Engineer: The target is the transcriptional regulator MraZ from Alphaproteobacteria: MVSEAFRGEFYQKVDSKARVSIPAAFRRILEAEDASTTESRPRVYMVYGGKNRNFVECYSKAGADALAAKIEGMEMGSPERDRAERDLISRSVMVEIEPDGRIVLPLKVRAKMGFSAEESAGEAAFAGFTNRFKLYRREVYDAENEDDDDDGVDPLALVGRASRAG

The starting binder is a nanobody: EVQLVESGGGLVQPGGSLTLSCAASGSTSGIEVMAWYRQAPGKKRELVAGIWRAGLTIYMDSVKGRFTISRDNAKNSVYLQMNSLRAEDTAVYYCAAFESDGDDAGNYGIYWGQGTLVTVSS

Folding the sequences together gives this model.
């Protein structure tokens, strides 16, 4: 029930075979939230949908199930549910974590991130967002965060706006 | 399928400028990222600049401030304005398109043009 939050920013090299190490802190959460760890490798679910997203959104097994359950609660056949299913369920891929803590980035994930097999090895940014983490090409992450000035609101004040529960 | 055609390469003096163009045709609606790569003799292909569908741009450090990537969605085209060219910019420049929103089988991946040569002679 209680899950540890995905926290922090990490930068990891992506090798020429599209392999990348998952940060140890994130790997522990992925393992803990995957009940099948004694009989199979831990899993990460990578969502590459959403045409205005410049990142891949990643979930533990339990997190992916929770997302699916939320979508199942939407009105069957509604345009909103169809769109959520397309972008969050259909455009998602499960990846097994190798014993050395690495994953091989699937082609659809690489395309979403803007990685090419033809280029020099690059860097990926892993950023924690509580119940999930986001995966970026490093340069994209840096560009999105170059102007992170806010509207002058203290971050703790944003947490006090409790309407986000819905 | 996506087809990419580059143009605009040539011979320039150091400090000069060139504009590269790349026109995409075919099934272009699934293209998320368009980019310019370059490959100098004996070196690996490297990203020069990229532009995402939503307009985000990235540049390699050595070209930042000198090169500008832009995209014309109506023409399915990407451009690279190269200013203050240096000898080390000499390379074959390749247009690339990254399709992440296509069909799972056979219509997905990364597409490349044939390349256009840029020579900056000192």
């Amino acid at each position: 029930m209680v899950s540890e939050a995905f926290r922090g920013e990490f930068y990891q090299k992506v090798d020429s075979k599209a392999r990348v190490s998952i940060p140890a802190a994130f790997r522990r959460i992925l393992e803990a939230e995957d009940a099948s760890t004694t009989e199979s490798r831990p899993r990460v679910y990578m969502v590459y949908g959403g045409k205005n997203r410049n990142f891949v959104e990643c979930y533990s097994k339990a997190g992916a199930d929770a997302l699916a359950a939320k979508i199942e609660g939407m009105e069957m056949g509604s345009p909103e549910r169809d769109r959520a299913e397309r972008d969050l369920i259909s455009r998602s891929v499960m990846v097994e974590i190798e014993p050395d803590g690495r994953i091989v980035l699937p082609l659809k994930v690489r395309a979403k991130m803007g990685f090419s097999a033809e280029e020099s090895a690059g860097e990926a940014a892993f950023a924690g967002f509580t119940n999930r983490f986001k995966l970026y090409r490093r340069e994209v992450y840096d560009a999105e965060n170059e102007d992170d000035d806010d509207d002058g609101v203290d971050p703790l004040a944003l947490v006090g706006r409790a309407s986000r529960a819905g | 399928e996506v087809q990419l055609v580059e143009s605009g390469g040539g011979l320039v003096q150091p400090g000069g400028s060139l504009t590269l163009s790349c026109a995409a045709s075919g099934s272009t609606s699934g293209i998320e990222v368009m980019a310019w790569y370059r490959q100098a003799p004996g070196k690996k292909r490297e990203l020069v600049a990229g532009i995402w569908r939503a307009g985000l741009t990235i540049y390699m450090d050595s070209v930042k401030g000198r090169f500008t990537i832009s995209r014309d969605n109506a023409k399915n085209s990407v451009y690279l304005q190269m200013n203050s060219l240096r000898a080390e910019d000499t390379a074959v420049y390749y247009c690339a398109a990254f399709e992440s929103d296509g069909d799972d089988a056979g219509n997905y991946g990364i597409y490349w043009g044939q390349g256009t040569l840029v020579t900056v002679s000192s």

How does it sit on the target?

Analyst: All structures and binding effects here are computed predictions, not experimental measurements. Numbering runs sequentially along each chain rather than following an antibody scheme.

In CDR1, E32 forms a salt bridge with target K112. In CDR2, W52, L56 and I58 gather around target V140, while R53 lies against target K51. In CDR3, F98 covers target A111, G114, F115 and S116, S100 meets target A111 and K112, and D101 pairs with target R91. Framework Y37 hydrogen-bonds to target E119.

Engineer: If E32Q is made, does binding suffer?

Analyst: No, predicted binding improves. The CDR1 glutamine gives up the salt bridge but stays against target K112, and it hydrogen-bonds to the backbone of target K51 and R53. A neutral amide, able to donate hydrogen bonds, may suit this spot better than an acid. This variant becomes the template, the design on which further substitutions are made.

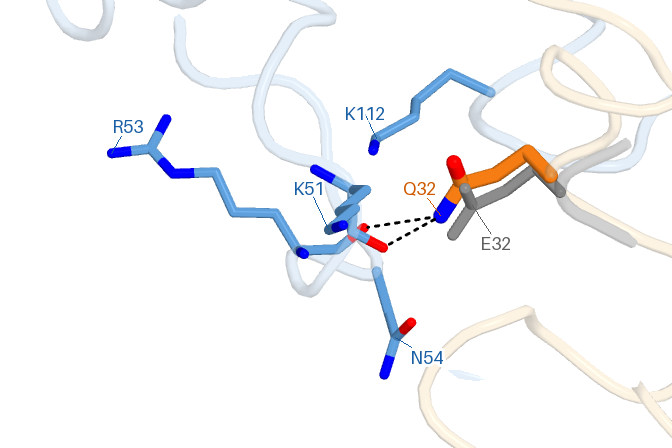
E32Q is shown with the old side chain in gray, the new one in orange, and target K51, R53, N54 and K112 in blue. In every panel, a dashed line is a polar contact in that particular model; only those that persist from model to model count as bonds in the text.

Engineer: Is S100E deleterious to binding?

Analyst: Yes, severely so in the prediction. The CDR3 serine nestles against target A111 and K112, whereas the glutamate variant cannot be placed reliably on the target. Nearby lysines are apparently not enough to make an acid welcome. The template keeps serine.

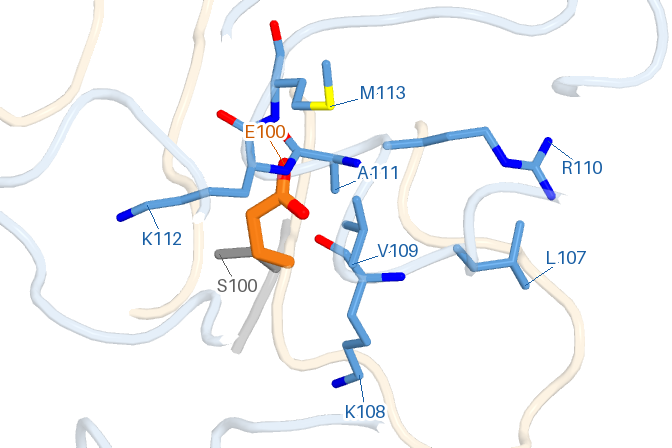
The S100E variant is laid onto the earlier design's pose, beside target L107 through M113.

Engineer: Could you say whether D103Q is a favorable change?

Analyst: Yes, it is predicted to be favorable. Neither residue at this CDR3 position holds a steady contact with the target, but binder E99 gains a salt bridge with target K108. The benefit may be indirect, with the loss of a charge letting the loop settle differently. The template now carries E32Q/D103Q.

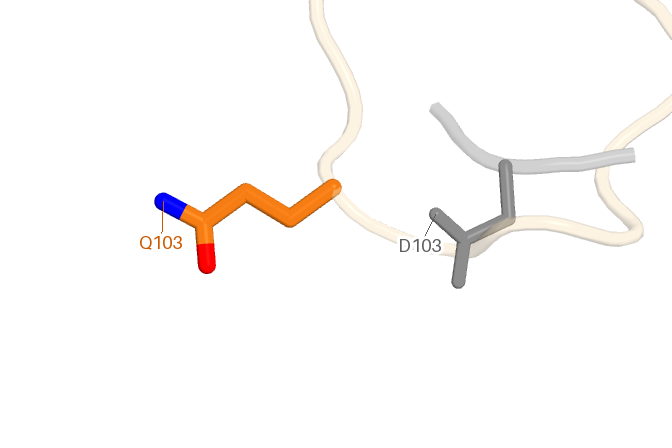
D103Q is shown with the old binder laid onto the new pose, and no target residue near enough to draw.

Engineer: How does L56Y look for binding?

Analyst: Very poor; modelled binding deteriorates sharply. In CDR2, leucine touches target N54, V140, A143 and E144, while tyrosine keeps only N54 and E144. Despite some new contacts elsewhere, binder I58 leaves target V140, and binder W52 loses its hydrogen bond to the target K112 backbone. The larger ring probably displaces the loop, and leucine stays.

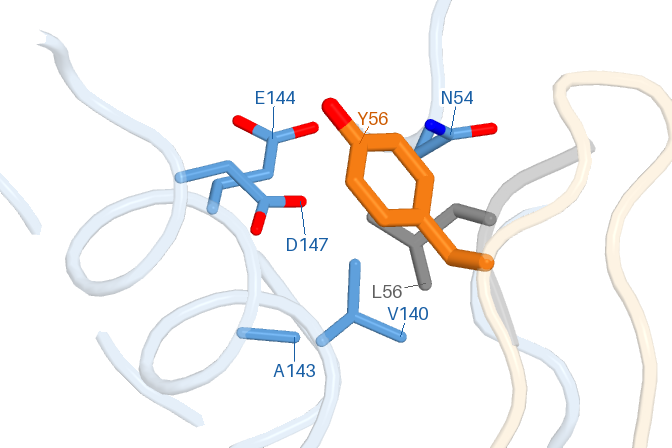
L56Y is shown with target N54, V140, A143, E144 and D147.

Engineer: After S100E on the current template, how well does the nanobody bind?

Analyst: It is expected to bind far less well. The serine's fit against target A111 and K112 again gives way to a complex with no dependable arrangement. Removing the nearby acid at binder position 103 does not make glutamate tolerable, so the template is unchanged.

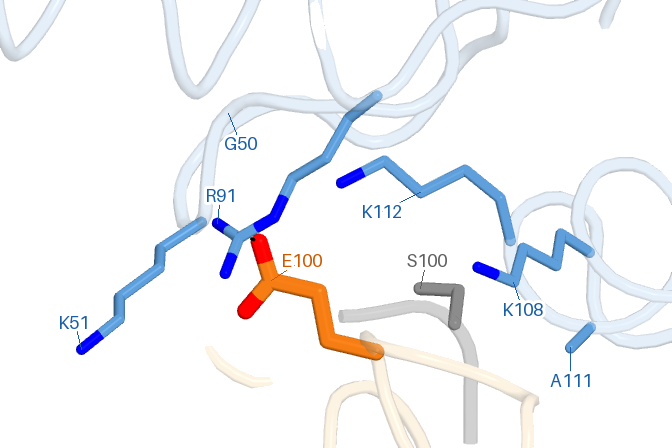
S100E is shown with target G50, K51, R91, K108, A111 and K112.

Engineer: Would binding suffer with W52N?

Analyst: Yes, predicted binding suffers greatly. This CDR2 tryptophan rests against target N54 and V140 and hydrogen-bonds to the backbone of target K112. With asparagine, no trustworthy placement emerges. A small amide presumably cannot supply the indole's combination of reach and broad surface, and W52 stays.

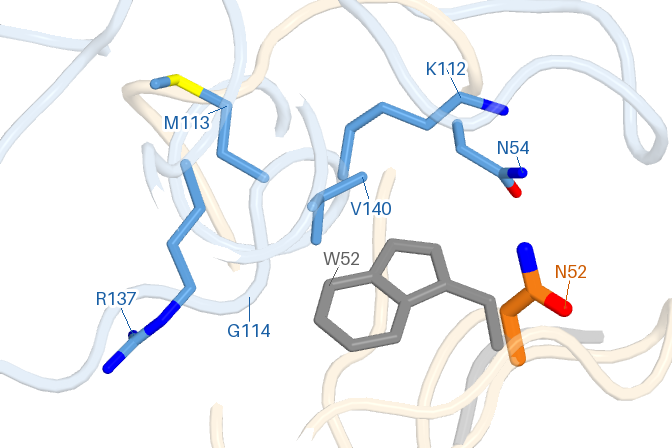
The W52N variant is laid onto the earlier design's pose, with target N54, K112, M113, G114, R137 and V140.

Engineer: Is R53N in the binder deleterious?

Analyst: Yes, it is computed to be deleterious. The CDR2 arginine lies along target K51, which asparagine only grazes. The long side chain's contact seems to be worth having despite the neighboring positive charge. The template retains arginine.

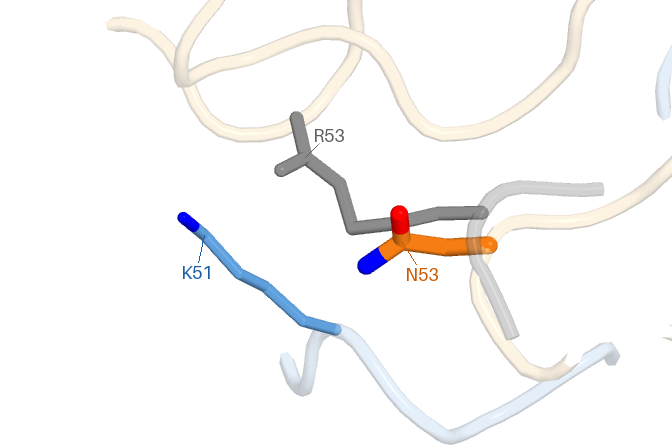
R53N is shown beside target K51.

Engineer: Is N107Y a favorable substitution?

Analyst: No, the prediction is strongly unfavorable. The CDR3 asparagine just brushes target K108, and tyrosine finds no lasting partner. Elsewhere, binder W52, A54 and E99 lose their respective links to target K112, N52 and K108. This suggests that a residue with little direct contact can still support the binding conformation. N107 stays.

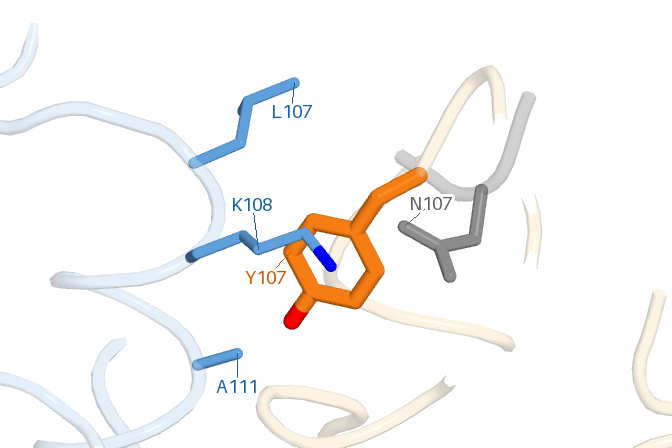
N107Y is shown with target L107, K108 and A111.

Engineer: How does binding look with F98L?

Analyst: Poor; it weakens in the model. Leucine still meets target A111, G114 and F115, but misses S116, which phenylalanine reaches. Other contacts shift: binder D101 gains a salt bridge with target R91, while binder E99 loses its own with target K108. The flat ring probably covers this stretch better, and the template keeps it.

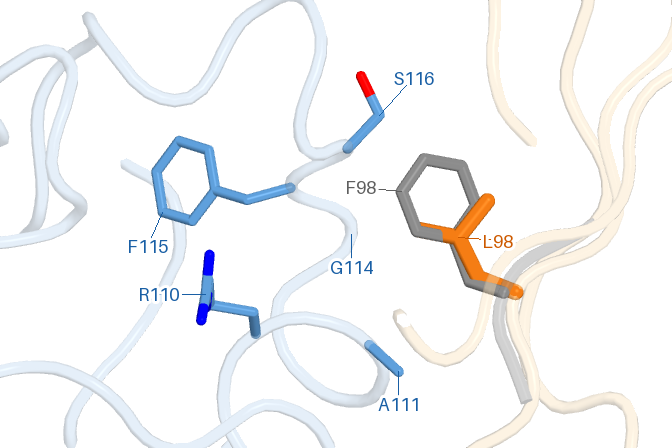
F98L is shown with target R110, A111, G114, F115 and S116.

Engineer: How well does the nanobody bind after Q32D?

Analyst: Much less well, according to the prediction. Aspartate restores a salt bridge with target K112 but loses the glutamine's hydrogen bond to the target R53 backbone. Binder W52 also loses its bond to the target K112 backbone. Both acids tried here trail glutamine, suggesting that the neutral amide is worth more than the charge pair. Q32 stays.

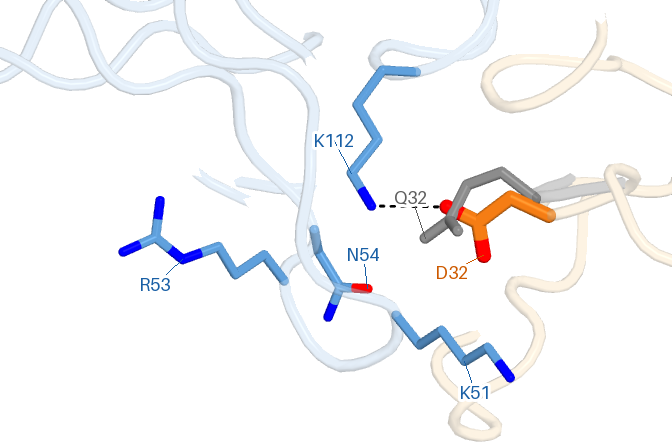
Q32D is shown with target K51, R53, N54 and K112.

Engineer: If the next step is A54R, does binding suffer?

Analyst: Yes, computed binding suffers badly. In CDR2, alanine sits against target N52. Arginine keeps that contact and adds a hydrogen bond to the same residue's backbone, but the bond from binder W52 to target K112 disappears. Accommodating the long side chain may shift the loop. The template keeps alanine.

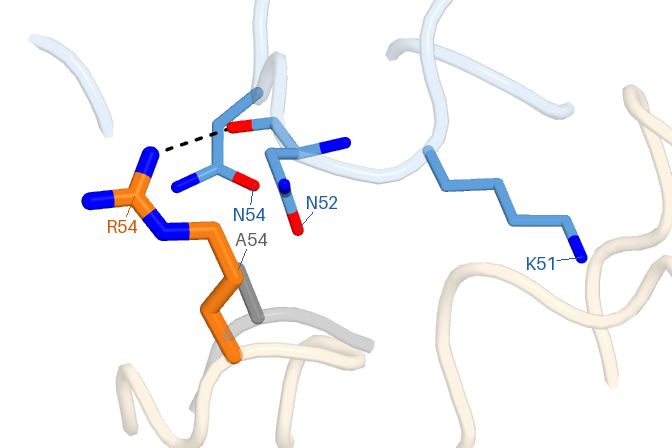
A54R is shown with target K51, N52 and N54.

Engineer: Is S100I harmful to binding?

Analyst: No, it is predicted to be about neutral. Isoleucine stays against target K112, trades target A111 for Y48, and hydrogen-bonds through its backbone to target K108. Meanwhile, binder E99 loses its salt bridge and binder D101 lets go of target R91, so gains and losses seem to cancel. Since isoleucine fits, bulk alone is unlikely to explain the glutamate result. Serine remains in the template.

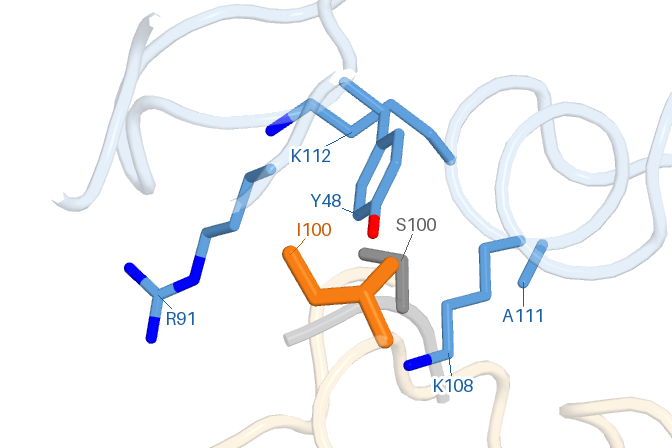
S100I is shown with target Y48, R91, K108, A111 and K112.

Engineer: Could you say whether D101F favors binding?

Analyst: Yes, modelled binding improves. The CDR3 aspartate contacts only target R91, whereas phenylalanine spreads across target Y48, G49, K51 and R91. The ring probably suits the surface offered by the tyrosine, the glycine and the carbon chains of the basic residues. Binder V33 also reaches target G114, and binder S100 bonds to the target K108 backbone, although binder E99 loses its salt bridge. The template becomes E32Q/D101F/D103Q.

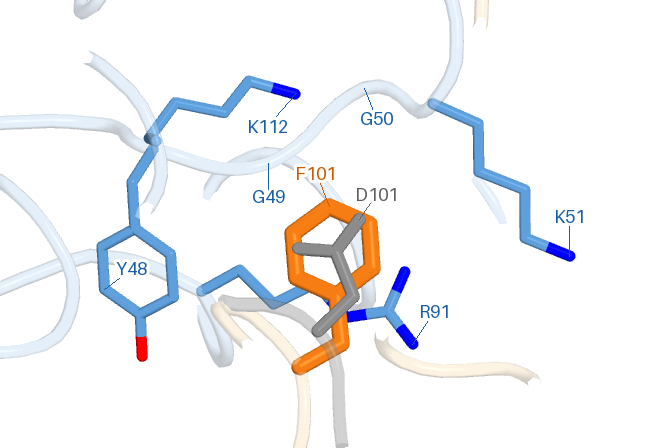
D101F is shown with target Y48, G49, G50, K51, R91 and K112.

Engineer: How does R53D in the binder look?

Analyst: Poor; predicted binding declines. Aspartate replaces the closeness of like charges with a salt bridge to target K51, but binder Q32, V33 and I58 lose contact with target K112, G114 and R137, respectively. As with asparagine, the shorter side chain may support the interface less well. Arginine stays.

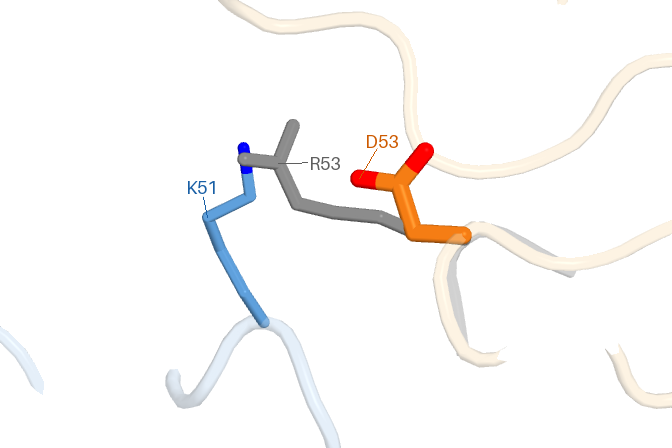
R53D is shown beside target K51.

Engineer: After I58W, how well does it bind?

Analyst: Less well, by the prediction. Both CDR2 side chains touch target R137, E139 and V140. Binder K64 gains a salt bridge with target E146, but binder W52 now leans on target K112 without its hydrogen bond, and binder Q32 and A54 lose contacts. The extra bulk may nudge the nanobody out of position. The template keeps isoleucine.

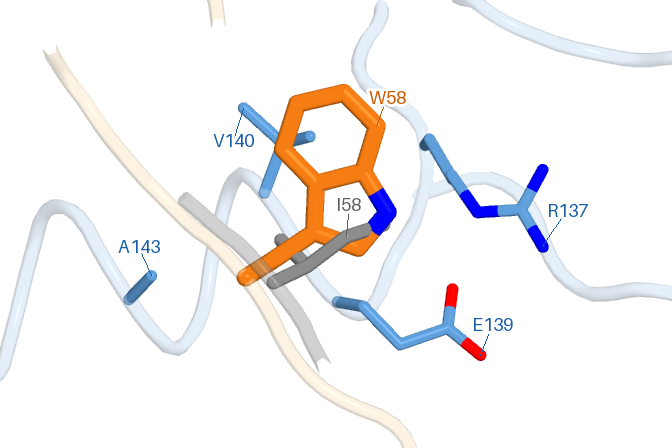
I58W is shown with target R137, E139, V140 and A143.

Engineer: Would binding suffer if F101Y were made?

Analyst: Yes, it is expected to suffer. Tyrosine adds hydrogen bonds to target K112 and to the backbone of target Y48 and G50, but no longer rests on target K51. Binder Q32 shifts from target K112 to K51, and binder S100 loses its bond to target K108. The new bonds may not repay the cost of taking a hydroxyl out of water and rearranging its neighbors. Phenylalanine stays.

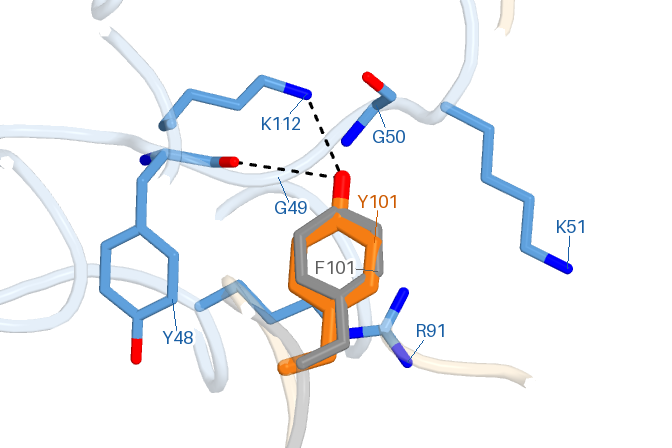
F101Y is shown with target Y48, G49, G50, K51, R91 and K112.

Engineer: Which design is best overall?

Analyst: E32Q/D101F/D103Q, which is predicted to bind far better than the start and has a confidently modelled interface. Its sequence is: EVQLVESGGGLVQPGGSLTLSCAASGSTSGIQVMAWYRQAPGKKRELVAGIWRAGLTIYMDSVKGRFTISRDNAKNSVYLQMNSLRAEDTAVYYCAAFESFGQDAGNYGIYWGQGTLVTVSS

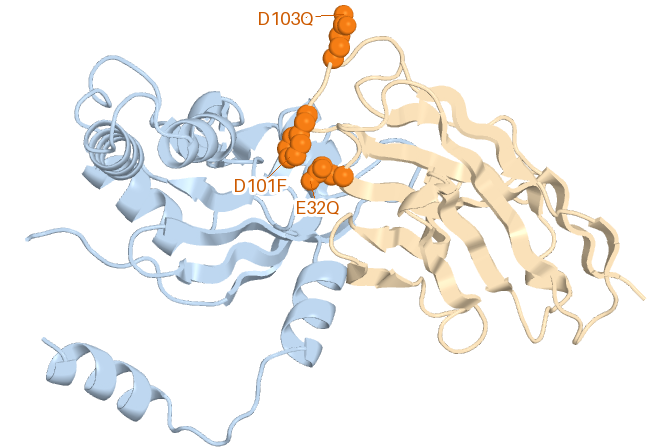
The whole final complex is shown with the target in pale blue, the binder in pale orange, and the side chains of E32Q/D101F/D103Q as orange spheres.

Engineer: What does this target want from a binder?

Analyst: The predictions favor well-fitted aromatic and nonpolar side chains. Binder W52, L56 and I58 surround target V140, with W52 also bonding to the target K112 backbone, a link lost in several weaker variants. Binder F98 covers target A111 and G114 through S116, and binder F101 lies across target Y48, G49, K51 and R91. Around these, the favored binder residues are glutamine at 32 and 103, a long arginine at 53, a small alanine at 54, serine or isoleucine at 100, and asparagine at 107.

Although the site is rich in lysine and arginine, the predictions argue against acids at binder positions 32, 53, 100, 101 and 103, even where a salt bridge forms. They also disfavor smaller replacements for the rings at 52 and 98, bulkier residues at 54, 56, 58 and 107, and a hydroxyl on the ring at 101.